Antibody Fv designs against a Bacillaceae GyrI-like domain-containing protein

Target sequence: MEIIKLEPFCIVGMKVVCDWRGLSVEMPKAWEEIRNRVMEIENLESNEFYDICLRVQGEEFTQLVGCRVFEINDVPPGMTGVLIPAASYAYFHHLRPENEIADSFGKLHGWVKEQGYTVDPTDFKIQKSSHPQEDGHHLYLRIQNI

Starting Fv, numbered sequentially along each chain: VH: QVQLQESGPGLVKPSETLSLTCTVSGGSIDGFFFAWGWIRQPPGKGLEWIGSIILGDITAYNPSLKSRVTISVDTSKNQFSLKMNSMTAADTAVYYCARENLGWFTSPIPGSAGQFDYWGQGTLVTVSS VL: QSALTQPPSVSGAPGQRVAISCTGSSASIGESSPVHWYQQLPRTAPKLLIYGAKYRNSGVPDRFSGSQSGTSASLVITGLQPEDEADYFCQSLDRSNGDDVFGTGTKVTVL

In silico complex, binder last:
């Protein structure tokens, strides 16, 4: 587990806006749609999938499931282009089965507190799935007080 | 290993408020990645979801119980609690706390969300005069 | 809120195969609302067996398997053993409101 800084990057994908119980219904649909439509996205930097919590405001969650692009140009119908600003994150490379990712995020959160930082509860949780030639998942929690 | 343990009174008088606490060990309750839920089971009957809490203050409740249920978190004690008002004999049940998986934050596998993967041992609450 | 429907009981001799059905509606069972299964041994808490219709939880023997089609799901136990005598519950998320719903429960008796 380590702290890293990410430079700004662009994502194009499916945006989901709903309350947290609605996420349980809508996120599987968004994942299925982006997997089926990835070839429509222009300027792909890679074919790795990102799941990003963009914002939590009151009971409203805004999520984005998409792919990194060099620049946002022609966004396919029903997709959204978003710039992710530079920020510092706690990072962990998860190599265990996918059903254990949540536990790894929980451990990463605990580690952040042990380091004397605070996880930002309102934006920019990032999960990157590896390219087919790379294993595992890359887990990022945006940190405060850095 | 994550472990959950219920505590609270085993006997409640009709019309009074039930107050139960679940203590979580081996994991933190103030993260994004799991919901913390209450489920009950009347004697000889099935399981009924009461409600769940995420991020310390965002709740979802069973619509049939919503008007009299409050779930809250105490992050300093790593505990979450159930308050249920206006108890009646029909509320006599074993009450479980459990961790609910939020796959929509963490997994691209369809259907890996909504399961309760760790449960407390349960506590019997009897409503009687 | 409607519970998922299960048979009240099934029975089998040691070594036999038993199947438990779980039936819901188009809102409570489907591709975006798969069924999870729990085993409840006498006087104990439920334990997660199968999640996402077909994935075995850690430590669950491969004689337990799950499947789902349409608005129905099934838990199958092959090579039935005395320790499998328990109550079994299905559960899903209702797609219309995101509520958790449990099945009516099935008692498995080993003869």
């Amino acid at each position: 587990m380590e702290i890293i800084k990410l430079e700004p990057f662009c994502i194009v994908g499916m945006k989901v806006v709903c309350d947290w119980r609605g996420l349980s219904v809508e996120m599987p649909k968004a994942w299925e749609e982006i997997r089926n439509r990835v070839m429509e996205i222009e300027n792909l930097e890679s074919n790795e999938f990102y799941d990003i919590c963009l914002r939590v405001q009151g009971e409203e969650f805004t999520q984005l499931v998409g792919c990194r692009v060099f620049e946002i140009n022609d966004v396919p119908p029903g997709m959204t282009g978003v710039l992710i600003p530079a920020a510092s994150y706690a990072y962990f490379h998860h190599l265990r089965p996918e059903n254990e990712i949540a536990d790894s995020f929980g451990k990463l959160h605990g580690w952040v507190k042990e380091q004397g930082y605070t996880v930002d509860p309102t934006d920019f949780k990032i999960q990157k799935s590896s390219h087919p030639q790379e294993d595992g998942h890359h887990l990022y929690l945006r940190i405060q007080n850095i | 290993q994550v472990q959950l343990q219920e505590s609270g009174p085993g006997l409640v008088k009709p019309s009074e408020t039930l107050s139960l606490t679940c203590t979580v060990s081996g994991g933190s309750i103030d993260g994004f990645f799991f919901a913390w839920g209450w489920i009950r089971q009347p004697p000889g009957k099935g399981l009924e979801w009461i409600g769940s809490i995420i991020l310390g203050d965002i709740t979802a409740y069973n619509p049939s119980l919503k008007s009299r249920v409050t779930i809250s978190v105490d992050t300093s004690k790593n505990q979450f609690s159930l308050k249920m008002n206006s108890m009646t004999a029909a509320d006599t049940a074993v009450y479980y706390c459990a961790r609910e998986n939020l796959g929509w934050f963490t997994s691209p596998i369809p259907g890996s969300a909504g399961q309760f993967d760790y449960w407390g041992q349960g506590t019997l609450v009897t409503v009687s005069s | 809120q409607s519970a998922l429907t299960q048979p009240p009981s099934v029975s089998g001799a040691p070594g036999q195969r038993v199947a438990i059905s779980c039936t819901g509606s188009s809102a409570s069972i489907g591709e975006s609302s798969p069924v999870h299964w729990y085993q409840q041994l006498p006087r104990t808490a439920p334990k997660l067996l199968i999640y996402g219709a077909k994935y075995r939880n850690s430590g669950v023997p491969d004689r337990f398997s799950g499947s789902q089609s349409g608005t129905s799901a099934s838990l199958v136990i092959t090579g039935l053993q005395p320790e499998d005598e328990a109550d079994y519950f299905c559960q899903s998320l209702d797609r219309s409101n995101g509520d958790d719903v449990f099945g009516t429960g099935t008692k498995v008796t080993v003869l």

All structures and binding outcomes here came from prediction, and none was measured.

Design 1. Heavy D30T with heavy I54E was expected to reduce affinity sharply relative to the starting Fv, which remained the reference. Heavy D30 had formed a salt bridge with target K113, and heavy I54 had rested against target W20. The variant could not be placed reliably, perhaps because it both removed a charge pair and set a carboxylate beside an aromatic ring.

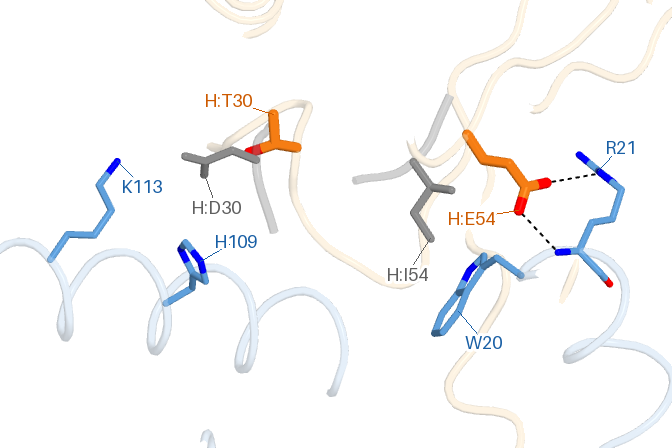
Heavy I54E and D30T near target W20 and K113, with old side chains gray, new ones orange and target residues blue. In every panel, a dashed line is a polar contact in that particular model; the text counts only contacts that most of the models share.

Design 2. Heavy F32W and T106Y were predicted to be tolerated, with no clear gain, so the reference stood. Heavy residue 32 moved from target V119 and P121 to C53, F61 and K125. Heavy Y106 kept the threonine's contacts with target I101 and A102 and its backbone hydrogen bond to Q127, while heavy W104 lost target M27. The larger rings seemed mostly to redistribute the packing.

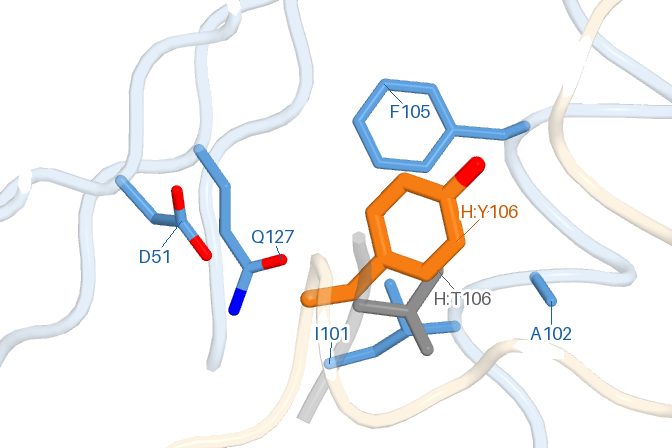
Heavy T106Y beside target I101, A102 and Q127.

Design 3. Combining heavy D30E with heavy F105P was expected to hurt. Heavy E30 preserved the salt bridge to target K113 and also touched H109. Heavy F105 had lain against target F61, Q63 and K125, but proline reached only Q63 and lost the backbone hydrogen bond to K125. That made proline, with neither an aromatic ring nor a backbone NH, the likelier cause.

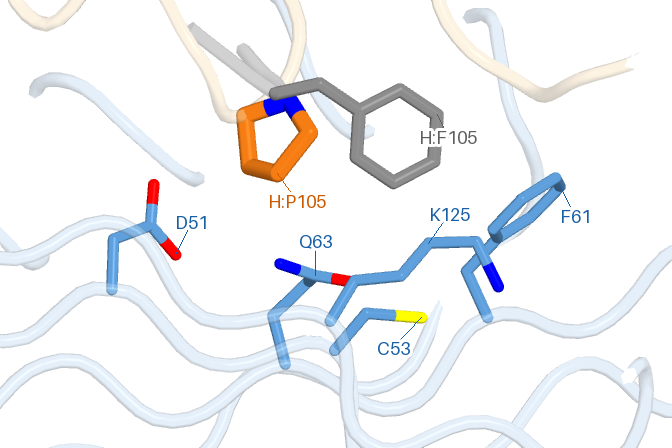
Heavy F105P with target F61, Q63 and K125.

Design 4. Heavy T106N plus light L93I left predicted affinity about unchanged and was not adopted. Heavy N106 gave up target I101, A102 and Q127 for N99, and light residue 93 left target R21 to graze S24. New packing of heavy F105 on target F105, and of heavy S107 on target W31, may have compensated.

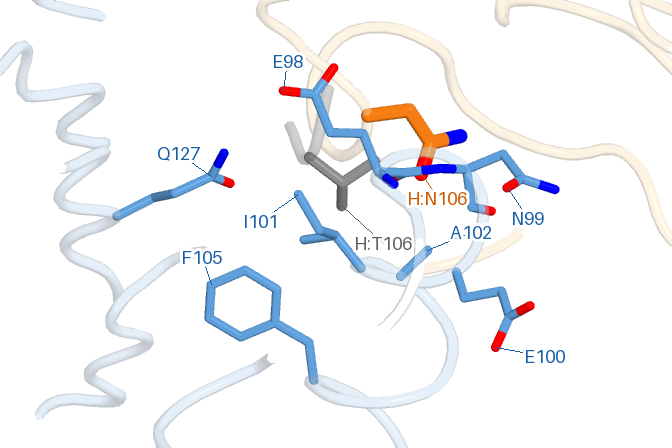
Heavy T106N among target N99, I101, A102 and Q127.

Design 5. Heavy R99H and F105N were predicted to be damaging. Histidine lost the arginine's salt bridge to target D103 and found no stable partner. Heavy N105 hydrogen-bonded to target K125 but lacked the phenylalanine's packing. Either loss could have outweighed a new contact between light L93 and target S24.

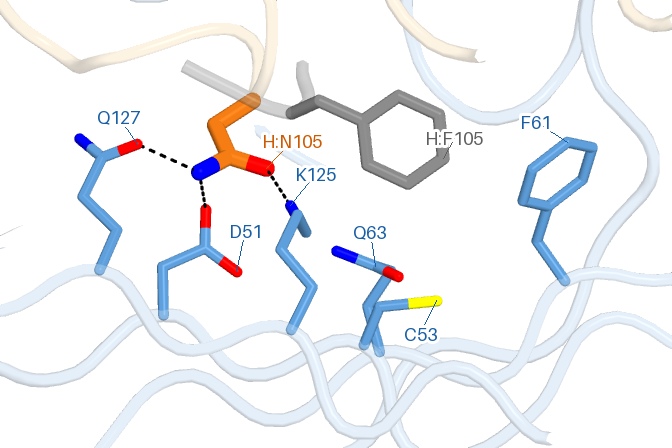
Heavy F105N with target F61, Q63 and K125.

Design 6. With heavy I54S and light D100G, affinity was expected to fall steeply. The substitutions removed a hydrophobic partner of target W20 and an acid paired with target R21, and no dependable binding mode emerged. As in design 1, a polar residue at heavy 54 accompanied a lost salt bridge, so the effects could not be separated.

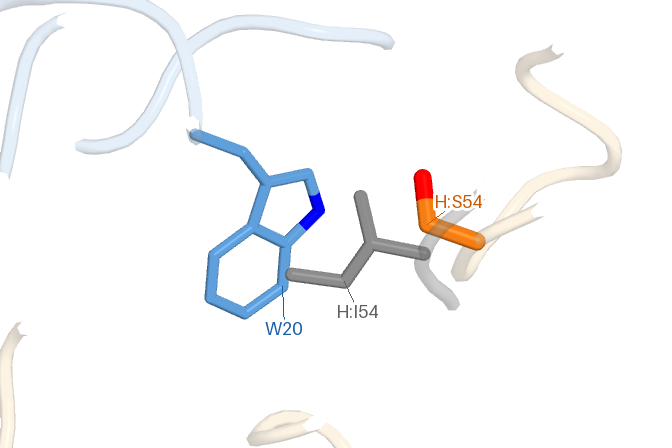
Heavy I54S beside target W20.

Design 7. Heavy I54L and I58L were expected to enhance affinity, and this design became the reference. Both leucines stayed on target W20, and heavy L58 kept target F61 while adding E59. Heavy L102 gained a backbone hydrogen bond to target S24, which heavy A113 also contacted, although heavy L55 left target F61. Leucine's different branching may have improved the fit while preserving hydrophobic cover.

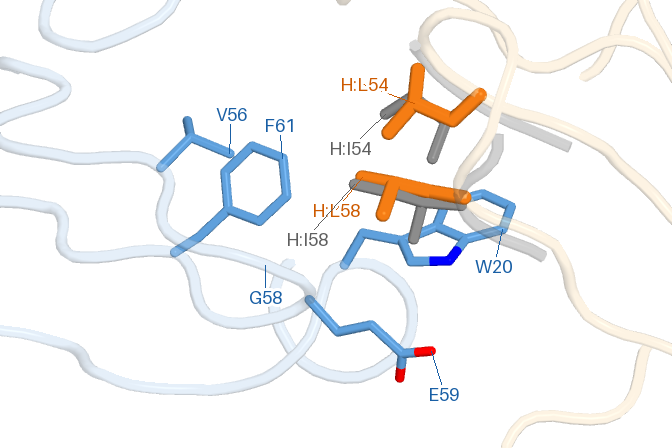
Heavy I58L and I54L around target W20, E59 and F61.

Design 8. Heavy D30H together with heavy A35R was predicted to be severely damaging. Histidine lost the salt bridge to target K113 and only brushed H109 and P121. Heavy R35 still met target W20, but the Fv shifted, with heavy L58 losing target W20 and F61 and heavy F33 losing target L141. A long, charged side chain may have crowded a space suited to alanine.

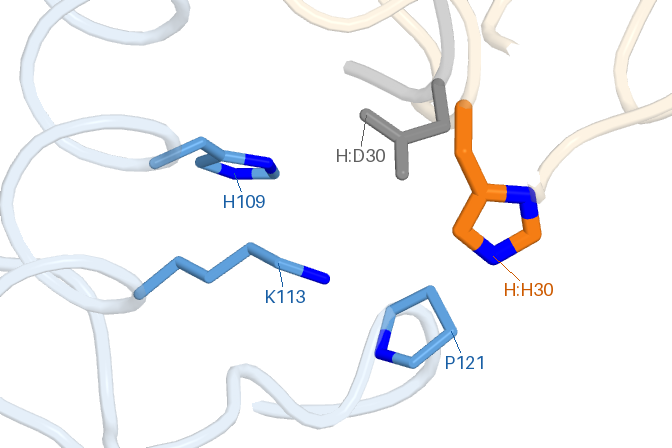
Heavy D30H near target H109, K113 and P121.

Design 9. The pairing of heavy A60W and S107Y was expected to reduce affinity. Tryptophan contacted target R21, as alanine had, while tyrosine reached target W31 and R35 from a position with no persistent contact before. Heavy F32 traded target F124 for C53, V56 and F61, and heavy W104 lost target M27. These mixed changes did not clearly explain the decline.

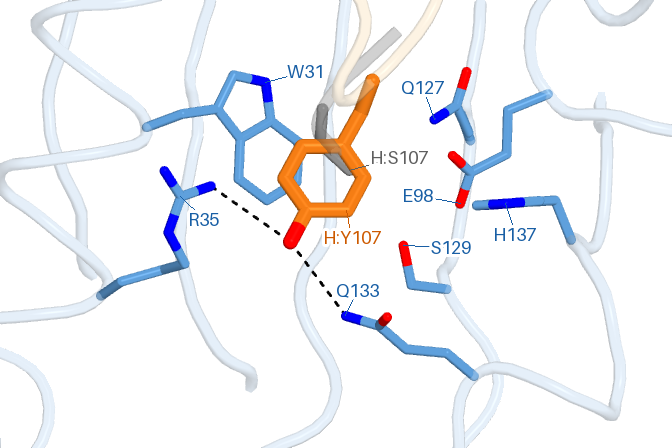
Heavy S107Y with target W31 and R35.

Design 10. Heavy D30S and S52R were expected to hurt badly. Heavy D30 had paired with target K113, heavy S52 had just grazed target W20 and R21, and the variant yielded no trustworthy complex. Besides the lost charge pair, arginine plausibly brought crowding and repulsion next to target R21.

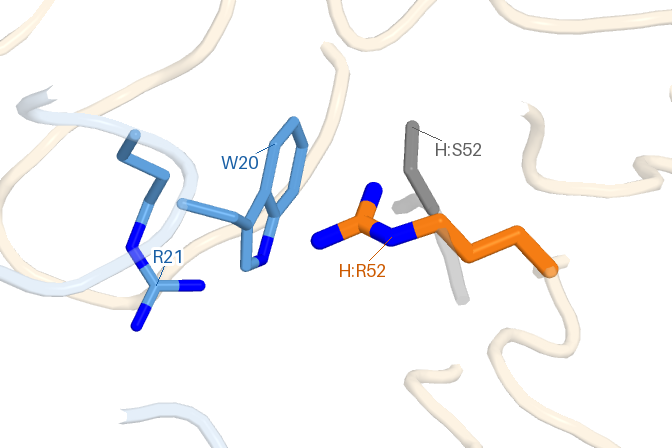
Heavy S52R next to target W20 and R21.

Design 11. Heavy D30Q with light S32D was predicted to weaken binding. Glutamine reduced the salt bridge with target K113 to a hydrogen bond. Light S32 had skimmed target S24, V25 and K29, whereas aspartate lay against K29 but also near the negatively charged target E32. Both electrostatic changes could have contributed.

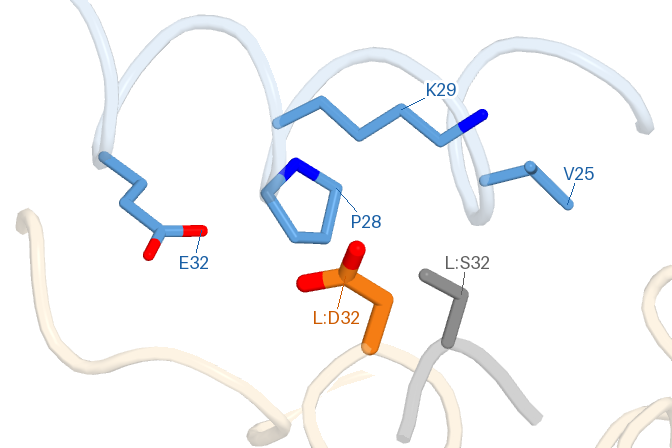
Light S32D near target K29 and E32.

Design 12. Substituting heavy F33L and G111I was expected to hurt. Phenylalanine had spanned target A102, F105 and L141, but leucine retained only F105, suggesting that it underfilled the site. Heavy residue 111 exchanged a glancing contact with target P28 for equally light ones with E98 and N99. Heavy P110 picked up target P28, and heavy A113 lost target S24.

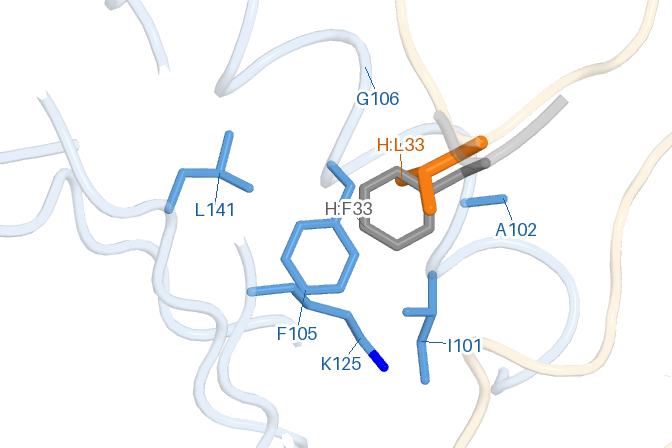
Heavy F33L with target A102, F105 and L141.

Design 13. Heavy L58I and light Y51V were predicted to be damaging. Restoring isoleucine at heavy 58 kept the contacts with target W20, E59 and F61. Light Y51, a framework residue, had both packed against and hydrogen-bonded to target N99, and the shorter, nonpolar valine did neither. That loss was the more evident explanation.

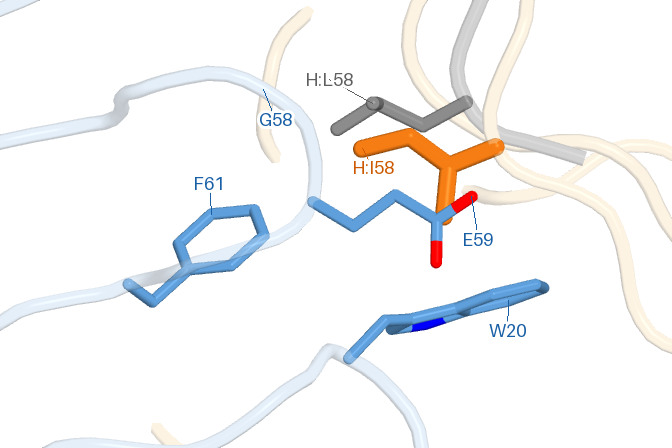
Heavy L58I with target W20, E59 and F61.

Design 14. For heavy G31S with heavy L54P, the expectation was reduced affinity. Serine added only a faint contact with target G106 to the existing one with H109, and proline remained on target W20. Despite some new contacts elsewhere, heavy F32, F33 and L58 lost target F124, L141 and F61, respectively. Altered backbone preferences at either position may have unsettled the loops.

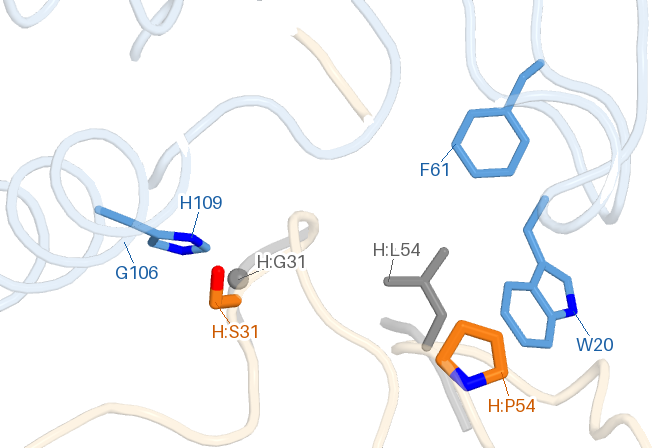
Heavy L54P and G31S near target W20, G106 and H109.

Design 15. Heavy F33Y and light R95S were predicted to be advantageous, replacing design 7 as the reference. Tyrosine kept target F105 and L141, exchanged A102 for G106 and H109, and hydrogen-bonded to H109. Light S95 stayed against target V25 without the arginine's positive charge near K29, and heavy F32 gained target F61. The added hydrogen bond and the relieved repulsion may both have helped.

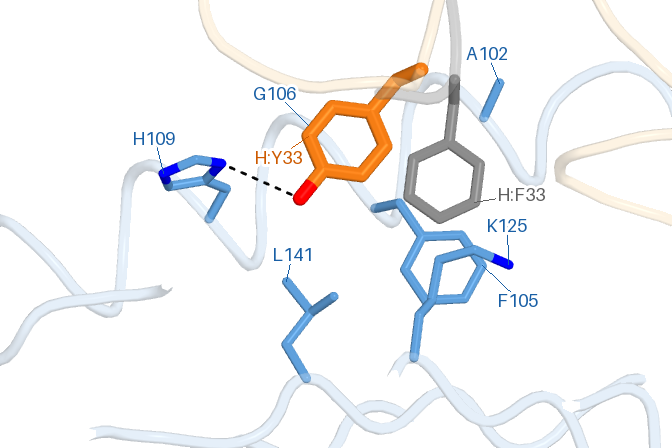
Heavy F33Y with target F105, G106, H109 and L141.

Design 16. Heavy S107F with heavy P108S was expected to help, and it became the reference. Heavy S107 had hardly engaged target E98, I101 and Q127. Phenylalanine nestled among target W31, R35, F49, S129, S130, H131 and H137, with backbone hydrogen bonds to R35 and E98. Heavy residue 108 left target W31 and bonded to E98 through backbone and side chain, and the heavy I109 backbone bonded there too. Removing proline may have let the ring settle more fully than the tyrosine of design 9, though neither substitution was tested alone.

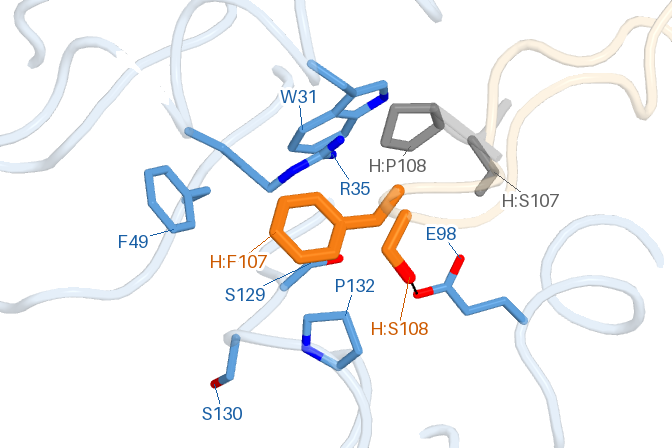
Heavy S107F and P108S with target W31, R35, F49 and E98, with the old binder laid onto the new pose.

Design 16 was the best overall, with a confidently modelled interface and far higher predicted affinity than the start. It carried heavy F33Y, I54L, I58L, S107F and P108S, and light R95S.

Final Fv: VH: QVQLQESGPGLVKPSETLSLTCTVSGGSIDGFYFAWGWIRQPPGKGLEWIGSILLGDLTAYNPSLKSRVTISVDTSKNQFSLKMNSMTAADTAVYYCARENLGWFTFSIPGSAGQFDYWGQGTLVTVSS VL: QSALTQPPSVSGAPGQRVAISCTGSSASIGESSPVHWYQQLPRTAPKLLIYGAKYRNSGVPDRFSGSQSGTSASLVITGLQPEDEADYFCQSLDSSNGDDVFGTGTKVTVL

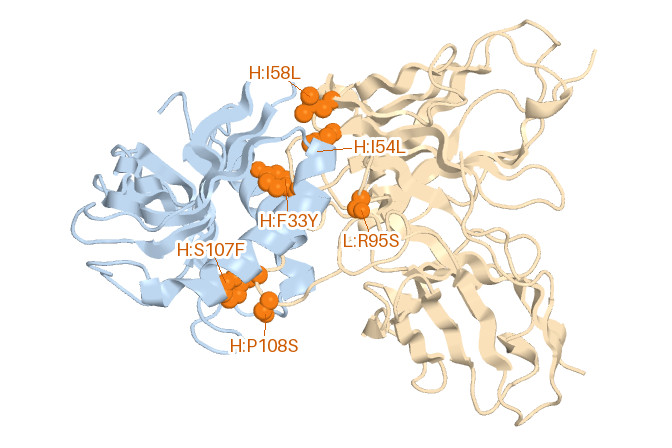
The final complex, with the target pale blue, the binder pale orange and side chains that differ from the start as orange spheres.

The predictions favored hydrophobic cover over target W20 and F61, supplied by leucines at heavy 54 and 58 and by heavy W104. They also favored aromatic rings: tyrosine at heavy 33 against target F105, H109 and L141, phenylalanine at heavy 105 by target I101 and K125, and phenylalanine at heavy 107 by target W31, R35 and F49. Polar support came from heavy S108 at target E98 and light Y51 at target N99. The preferred designs kept the salt bridges from heavy D30 to target K113, heavy R99 to target D103, and heavy E100 and light D100 to target R21.

Because substitutions came in pairs, the cautions were inferences too. The predictions argued against breaking those charge pairs, placing polar residues or proline at heavy 54, shrinking heavy 33, heavy 105 or light 51, adding bulk at heavy 35, 52 or 60, and bringing like charges near target K29 or E32.